The target was the copper chaperone PCu(A)C from Nocardiopsis, or possibly one domain of it.

Target sequence: MSVEARNARWGWEKVGATAYVYMELRNTGGRTLSLVSASSPDFTFANLVTTTDEEGERVKAGLDGITVREETVLRPGDRRVQLDAPTRPLAADEAVELVLSMSDGTRLAITAEGETAPS

Starting minibinder sequence: SLEEEIKEVMKEVVEVMPEKKREPLKKSYEFAAGDLEAAIGLLEVLVEKVKDERVRKKAKRLLKKYKEIENQ

Here is the predicted structure of the unmutated complex.
């Protein structure tokens, strides 16, 4: 696997409805790869999103993929994973499971720690 | 009742969504049933995600009813 994810964390945007996931992605394989989708058993929907400036306003937009360079960061107010409609009660300090799907068909299983979880 | 209305909307949502979403949607609905804030959250997501215009409008209408009650 030439793509790694590190320091994955998640937090609510709207408690009980919408959450974001942040992480650091590295591509060490020398090939162009993209993150094309995500999923989680803990949420019904998962999408790739970013926030852009349009006419002085911050606007959220969906992404079809995120090119993963040697170091690519998913961060607040920028490119990130959006999770919607939890399938169970989730405390802010619980871990969330994710699967990231890459453009070459490989999949990464990730545990995202809650933003408020002790480390 | 709102519980009956959301049950009906969810049945229609399941019909128009991809088959792989049926079990997760059922879990999300079961979690949200009987909880005003959770139901609002679920309906807000459905208004955004459901592509079928007829079902999306039903979800939006029900969301409005839930929000009116929250504001009492």
């Amino acid at each position: 696997m030439s793509v790694e994810a590190r320091n994955a964390r998640w937090g609510w945007e709207k408690v009980g409805a919408t959450a974001y996931v942040y992480m650091e992605l590295r591509n060490t394989g020398g090939r162009t790869l993209s993150l094309v989708s995500a999923s989680s058993p803990d949420f019904t929907f998962a999408n790739l999103v970013t926030t852009t400036d349009e006419e002085g306003e911050r606007v959220k937009a969906g992404l079809d993929g995120i090119t993963v360079r040697e170091e690519t960061v998913l961060r607040p107010g920028d490119r990130r994973v959006q999770l919607d409609a939890p399938t169970r009660p989730l405390a802010a300090d619980e871990a969330v499971e994710l699967v990231l799907s890459m453009s070459d068909g490989t999949r990464l299983a990730i545990t995202a720690e809650g933003e408020t979880a002790p480390s | 009742s709102l519980e009956e209305e959301i049950k009906e909307v969810m049945k229609e949502v399941v019909e128009v969504m991809p088959e792989k979403k049926r079990e997760p949607l059922k879990k999300s609905y079961e979690f949200a049933a009987g909880d005003l804030e959770a139901a609002i959250g679920l309906l807000e997501v459905l208004v955004e995600k459901v592509k079928d215009e007829r079902v999306r409008k039903k979800a939006k209408r029900l969301l409005k009813k839930y929000k009116e009650i929250e504001n009492q």

Every structure and binding effect described here was predicted by computation, not measured.

The first candidate made the substitution S28->V in the starting design, which served as the parent, or best design so far. Binder S28, in helix 2, hydrogen-bonded to target T44 and to the backbone of A85 and P86. The predicted interface with valine was far worse than the parent's. No reliable bound arrangement emerged, probably because valine lacks the hydroxyl that tied serine to these polar groups, and the substitution was dropped.

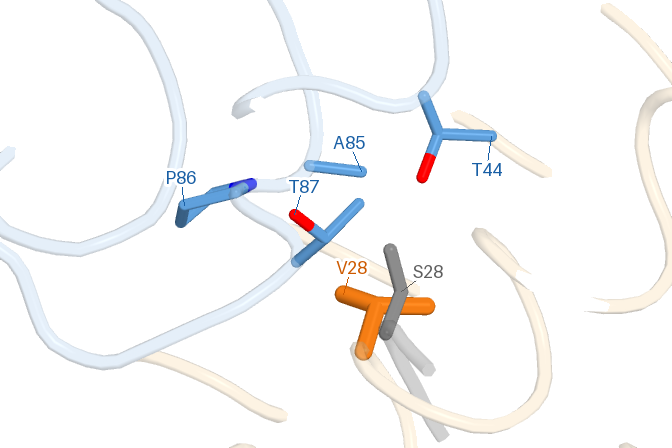
S28->V beside target T44, A85, P86 and T87, with the old side chain gray, the new one orange and target residues blue. The close-ups each come from a single predicted structure, whose polar contacts are dashed; a bond that most other predictions lack is treated as absent in the text.

K49->M replaced a lysine in binder helix 3 that lay against target F45 and formed a salt bridge with D84. Were it adopted, the target would be expected to be held much more weakly. The model found no convincing complex. Methionine is long and flexible like lysine, but offers no hydrogen-bond donor to D84, which may have been the problem.

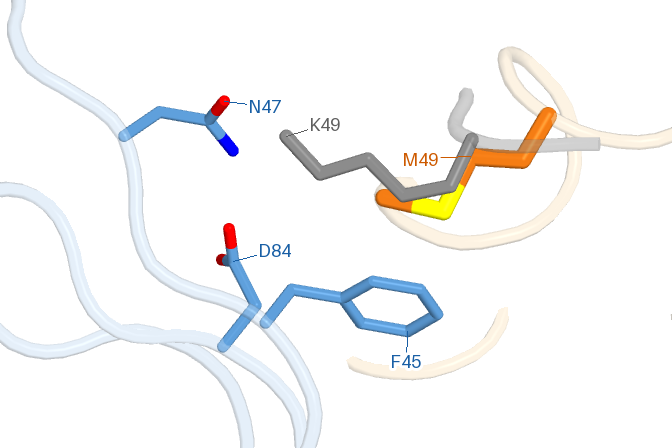
K49->M with target F45, N47 and D84.

E44->K reversed the charge of a helix 3 residue of the binder that formed a salt bridge with target K14. The computed outcome for engagement of the target was a large loss. The new lysine made no lasting contact, and binder L25 left target F45, although binder S28 and L42 gained packing on target A85. An attraction to K14 had presumably become a repulsion.

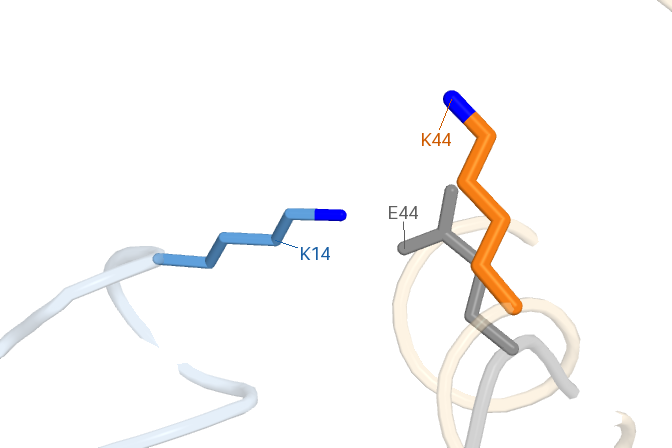
E44->K near target K14.

K49->Y put an aromatic ring in place of the binder lysine that touched target F45 and paired with D84. The predicted interface was better than the parent's, and this candidate became the new parent. Tyrosine packed against F45 and D84 and hydrogen-bonded to both D84 and target N47. Nearby contacts shifted, with binder S28 and L42 settling on target A85 and binder P24 losing its backbone bond to target T44. Unlike methionine, tyrosine combines a nonpolar surface with a donor at its tip, which likely compensated for the missing charge.

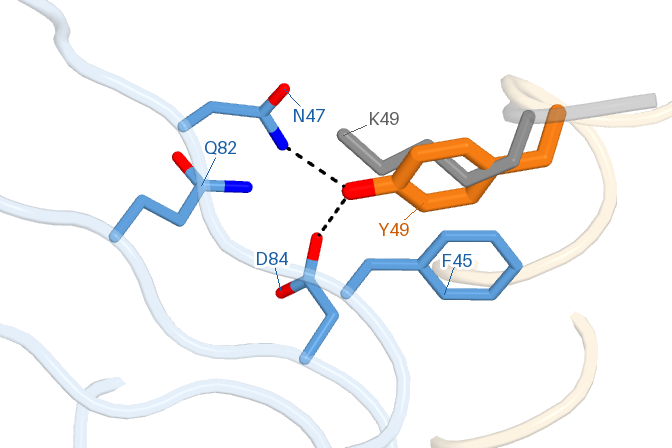
K49->Y with target F45, N47, Q82 and D84.

A38->L enlarged an alanine in binder helix 3 that had no persistent contact with the target. With this substitution, the target was predicted to be held more tightly. Leucine reached target V15, apparently adding nonpolar contact across a gap that alanine was too short to span. The new parent carried both L38 and Y49.

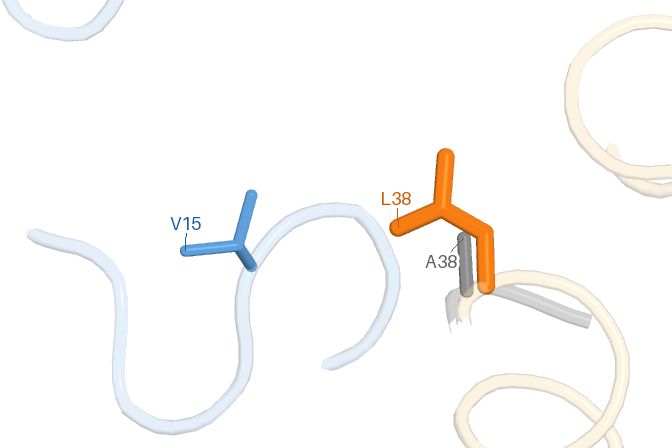
A38->L beside target V15.

K21->I changed a lysine in binder helix 2 that packed against target T44 and F45 and hydrogen-bonded to the T44 backbone. The modelled result for engagement was a loss, so the parent stayed. Isoleucine still touched both residues but could not make the hydrogen bond, and binder M17, P24 and L25 lost packing on the same patch. The lysine's polar tip may have helped seat its neighbours.

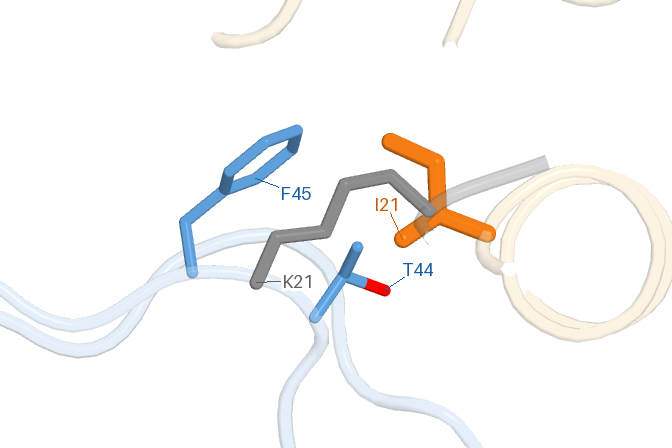
K21->I with target T44 and F45.

V45->W introduced the largest side chain where a binder valine in helix 3 rested on target A17 and D84. The interface was predicted to be far worse than the parent's. No dependable binding geometry was found, which suggested that tryptophan was too bulky for a place where the helix lay close to the target's strands.

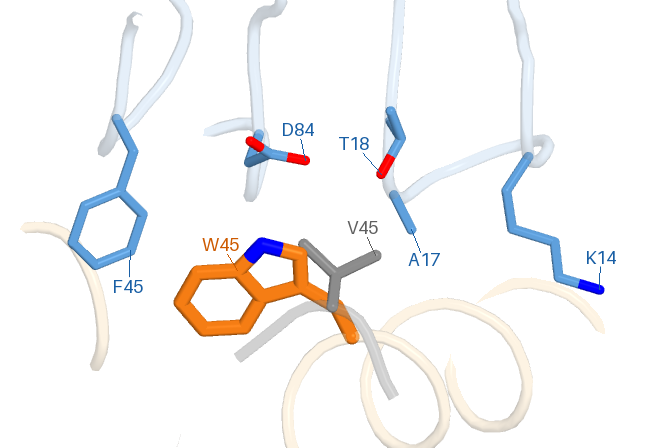
V45->W among target K14, A17, T18, F45 and D84.

Y49->D exchanged the binder tyrosine that packed on target F45 and D84 and hydrogen-bonded to N47 and D84. If it were adopted, the hold on the target would be far weaker, according to the prediction. The binder had no well-defined placement. Aspartate was probably too short to cover F45, and it would have brought a negative charge toward the negative D84.

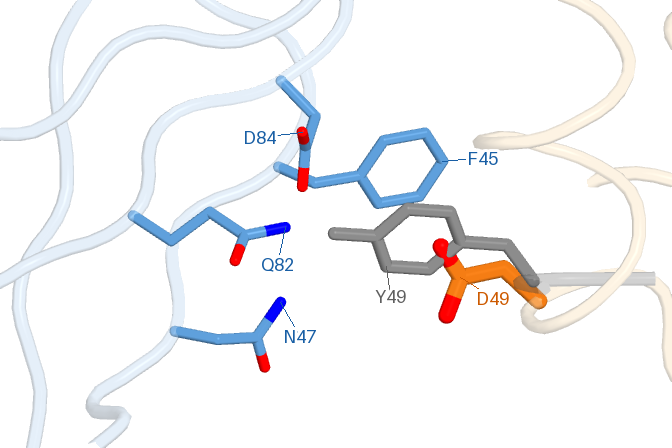
Y49->D with target F45, N47, Q82 and D84.

K57->R swapped one basic residue for another in binder helix 4, at a position with no regular target contact. The computed outcome was essentially no change. Arginine also stayed clear of the target, so the parent was kept.

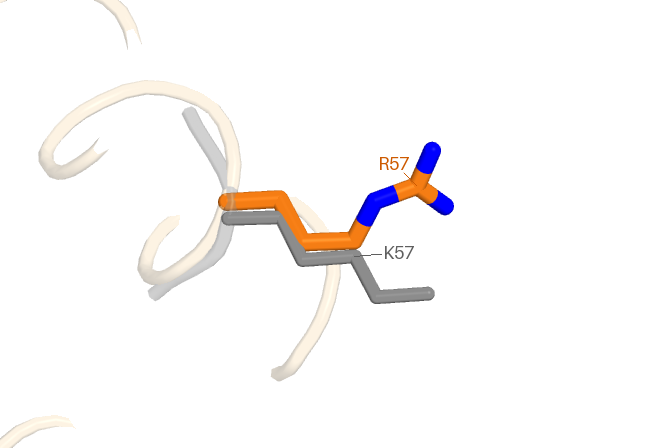
K57->R, with no target residue near enough to draw.

F31->Y added a hydroxyl to the ring in binder helix 2 that lay on the target loop at T87, R88 and P89. The predicted interface was about equal to the parent's. Tyrosine touched P86, R88 and P89, while binder K27 picked up target T87. The ring seemed to do the work in either form, and phenylalanine remained.

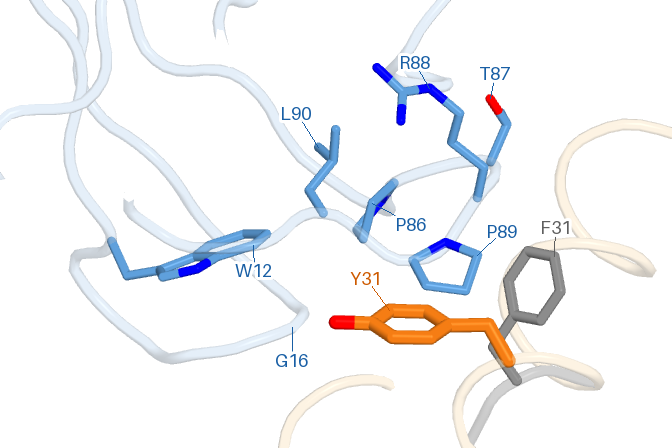
F31->Y against target P86, T87, R88 and P89.

E48->D shortened an acidic residue in binder helix 3 that lacked a stable contact with the target. The target was expected to be held about equally tightly either way. Aspartate found no partner either, and a new contact between binder K27 and target T87 brought no evident benefit. The substitution was not carried forward.

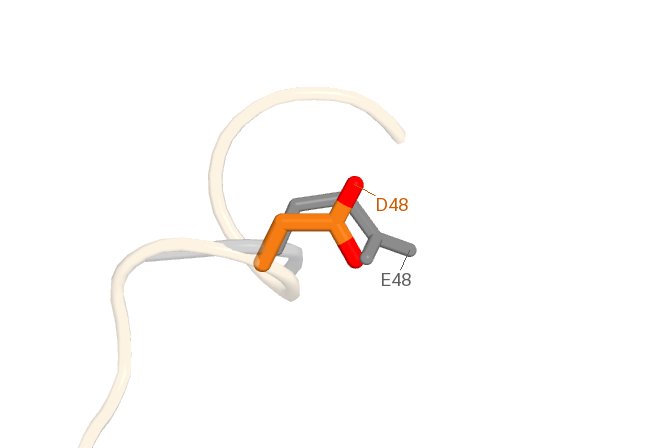
E48->D, with no target residue close enough to show.

S28->L replaced the binder serine that, in this parent, packed on target A85 and hydrogen-bonded to the backbone of A85 and P86. The predicted effect on engagement was a large loss. Leucine touched A85 and P86 without bonding to them. Binder P24 lost its packing on target T44, and binder F31 came away from T87 and R88, though binder L38 gained target G16. As with valine, a larger nonpolar group seemed a poor substitute for a small hydroxyl facing the target's backbone.

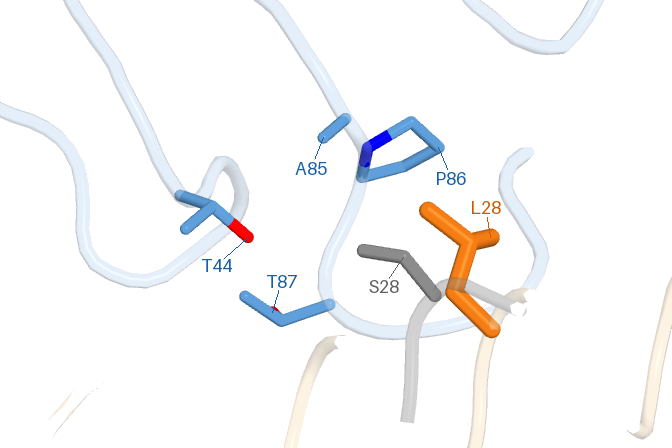
S28->L beside target T44, A85, P86 and T87.

Y49->K restored the original binder lysine, now with L38 present, in place of the tyrosine that touched target F45, N47 and D84. The modelled interface was better than the parent's, and this candidate took over as parent. Lysine packed on F45 and D84 and re-formed the salt bridge. Binder P24 and S28 regained their hydrogen bonds to target T44, while a few packing contacts were lost. Tyrosine had been preferred alongside A38, so the better choice here may depend on the rest of the binder, although the contacts did not fully explain the reversal.

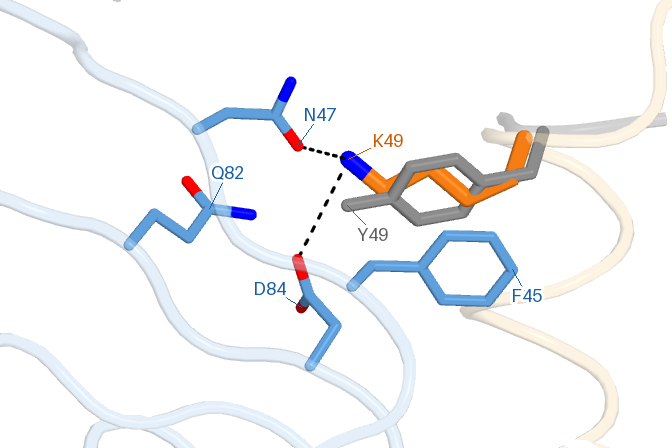
Y49->K with target F45, N47, Q82 and D84.

F31->Y was then tried in the new parent, where the binder ring touched target P86, R88 and P89. Were it adopted, the predicted hold on the target would be much the same. Tyrosine kept R88 and P89 but not P86. The hydroxyl again appeared to add nothing, and the parent stood.

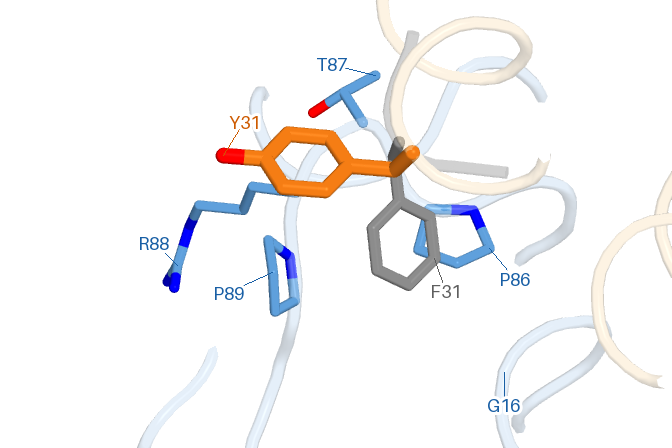
F31->Y with target G16, P86, T87, R88 and P89.

V45->S put a small polar residue in place of the binder valine, which now packed on target F45 and D84. The computed consequence for engagement was a large loss. Serine touched only target A17. Binder L42 and L46 gained contacts, but binder K27, F31 and L38 lost theirs with target T87, P86 and G16, respectively. Taken with the tryptophan candidate, this suggested a need for a nonpolar side chain of modest size.

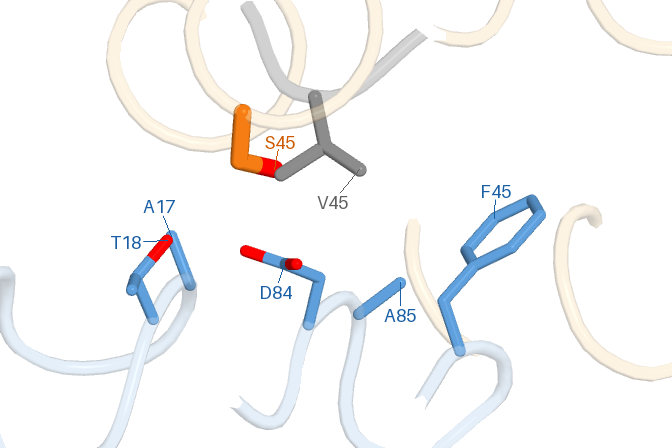
V45->S among target A17, T18, F45, D84 and A85.

E4->D shortened a glutamate in binder helix 1 that made no sustained contact with the target. The predicted interface roughly matched the parent's, which was retained. Aspartate kept the same charge and was likewise out of reach of the target.

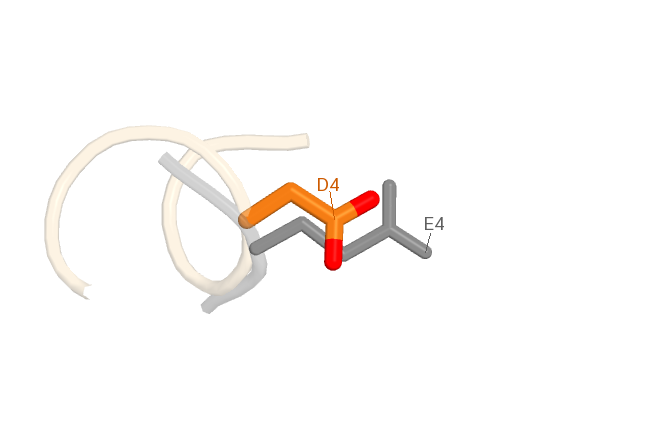
E4->D, with no target residue nearby to draw.

K21->G removed the binder side chain that hydrogen-bonded to the backbone of target T44 and leaned on F45. With glycine, the target was predicted to be held more weakly. The residue only grazed T44, and binder L25 gained a backbone bond to T44 but lost its packing on F45. Both glycine and isoleucine had thus loosened the packing around F45, consistent with a role for lysine's reach and polar tip.

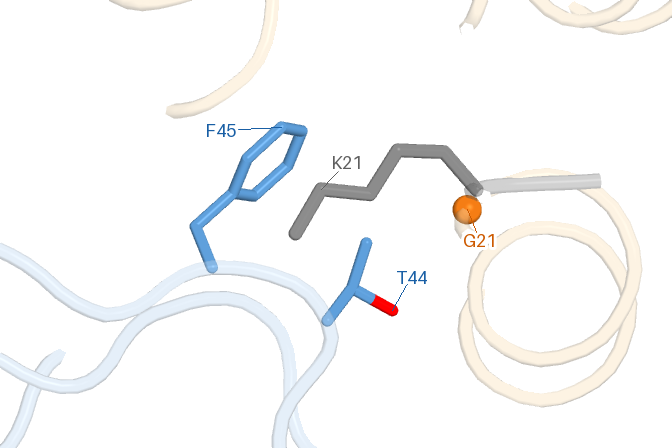
K21->G with target T44 and F45.

L42->Y enlarged a leucine in binder helix 3 that only brushed target A85. The modelled outcome for engagement was a large loss. Tyrosine did pack against A85, so the contacts offered no clear explanation. The larger ring may have fitted poorly at this spot.

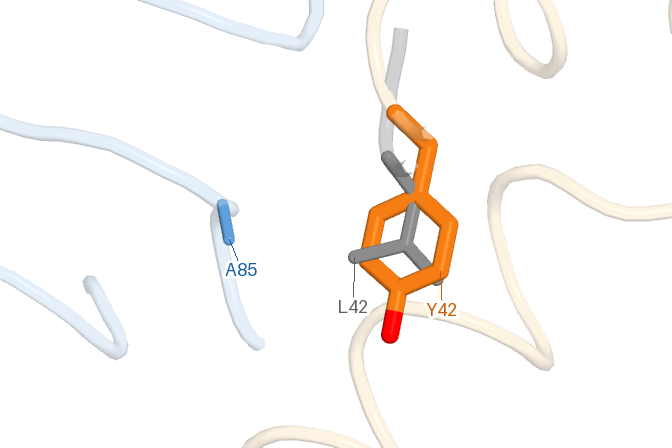
L42->Y beside target A85.

L25->S replaced a leucine in binder helix 2 that rested against target T44 and F45. The interface was predicted to be far worse than the parent's. No trustworthy complex was obtained, most likely because serine was too small and polar to cover the F45 ring.

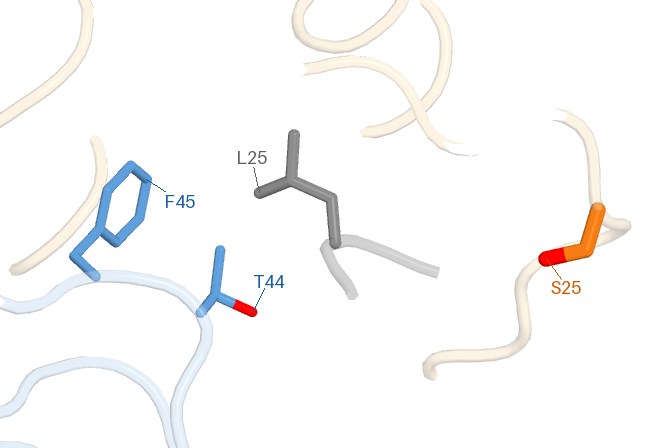
L25->S laid onto the parent's pose, with target T44 and F45.

The best design overall was the parent established by Y49->K. Because position 49 had returned to lysine, it differed from the starting design only by A38->L, with the leucine now lying against target G16. Its interface was modelled with confidence and predicted to be far better than the starting one.

Final sequence: SLEEEIKEVMKEVVEVMPEKKREPLKKSYEFAAGDLELAIGLLEVLVEKVKDERVRKKAKRLLKKYKEIENQ

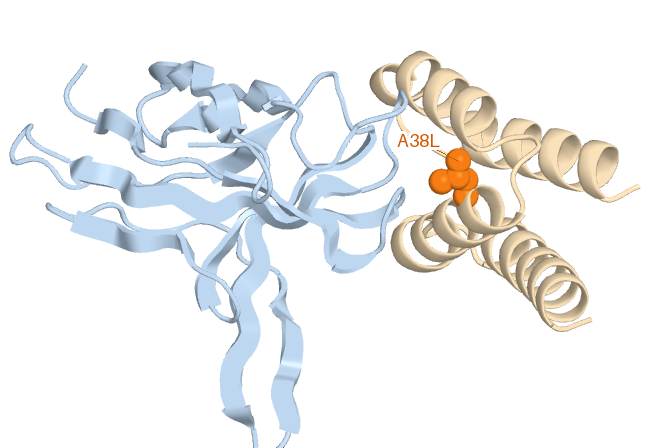
The whole final complex, with the target pale blue, the binder pale orange and the side chain that differs from the start as orange spheres.

Against this target, the predictions favored nonpolar cover for target F45, supplied by leucine at binder position 25 and a compact valine at 45, with binder M17 alongside. They favored specific polar partners around that patch: lysine at binder 21 for the target T44 backbone, serine at 28 for T44 and the A85 and P86 backbone, and glutamate at 44 for target K14. Binder position 49 did best with a long side chain able to both pack on F45 and bond to D84, either tyrosine or, once L38 was present, preferably lysine. Leucine at binder 38 extended the interface to target V15 or G16, and either phenylalanine or tyrosine at 31 suited the target loop around R88 and P89.

The predictions disfavored nonpolar replacements for the binder's hydrogen-bonding residues at 21, 28 and 49, glycine at 21, a positive charge at 44 and a negative one at 49. They also went against serine at 25 or 45 and large rings at 42 or 45. Conservative substitutions at binder positions 4, 48 and 57 made little predicted difference.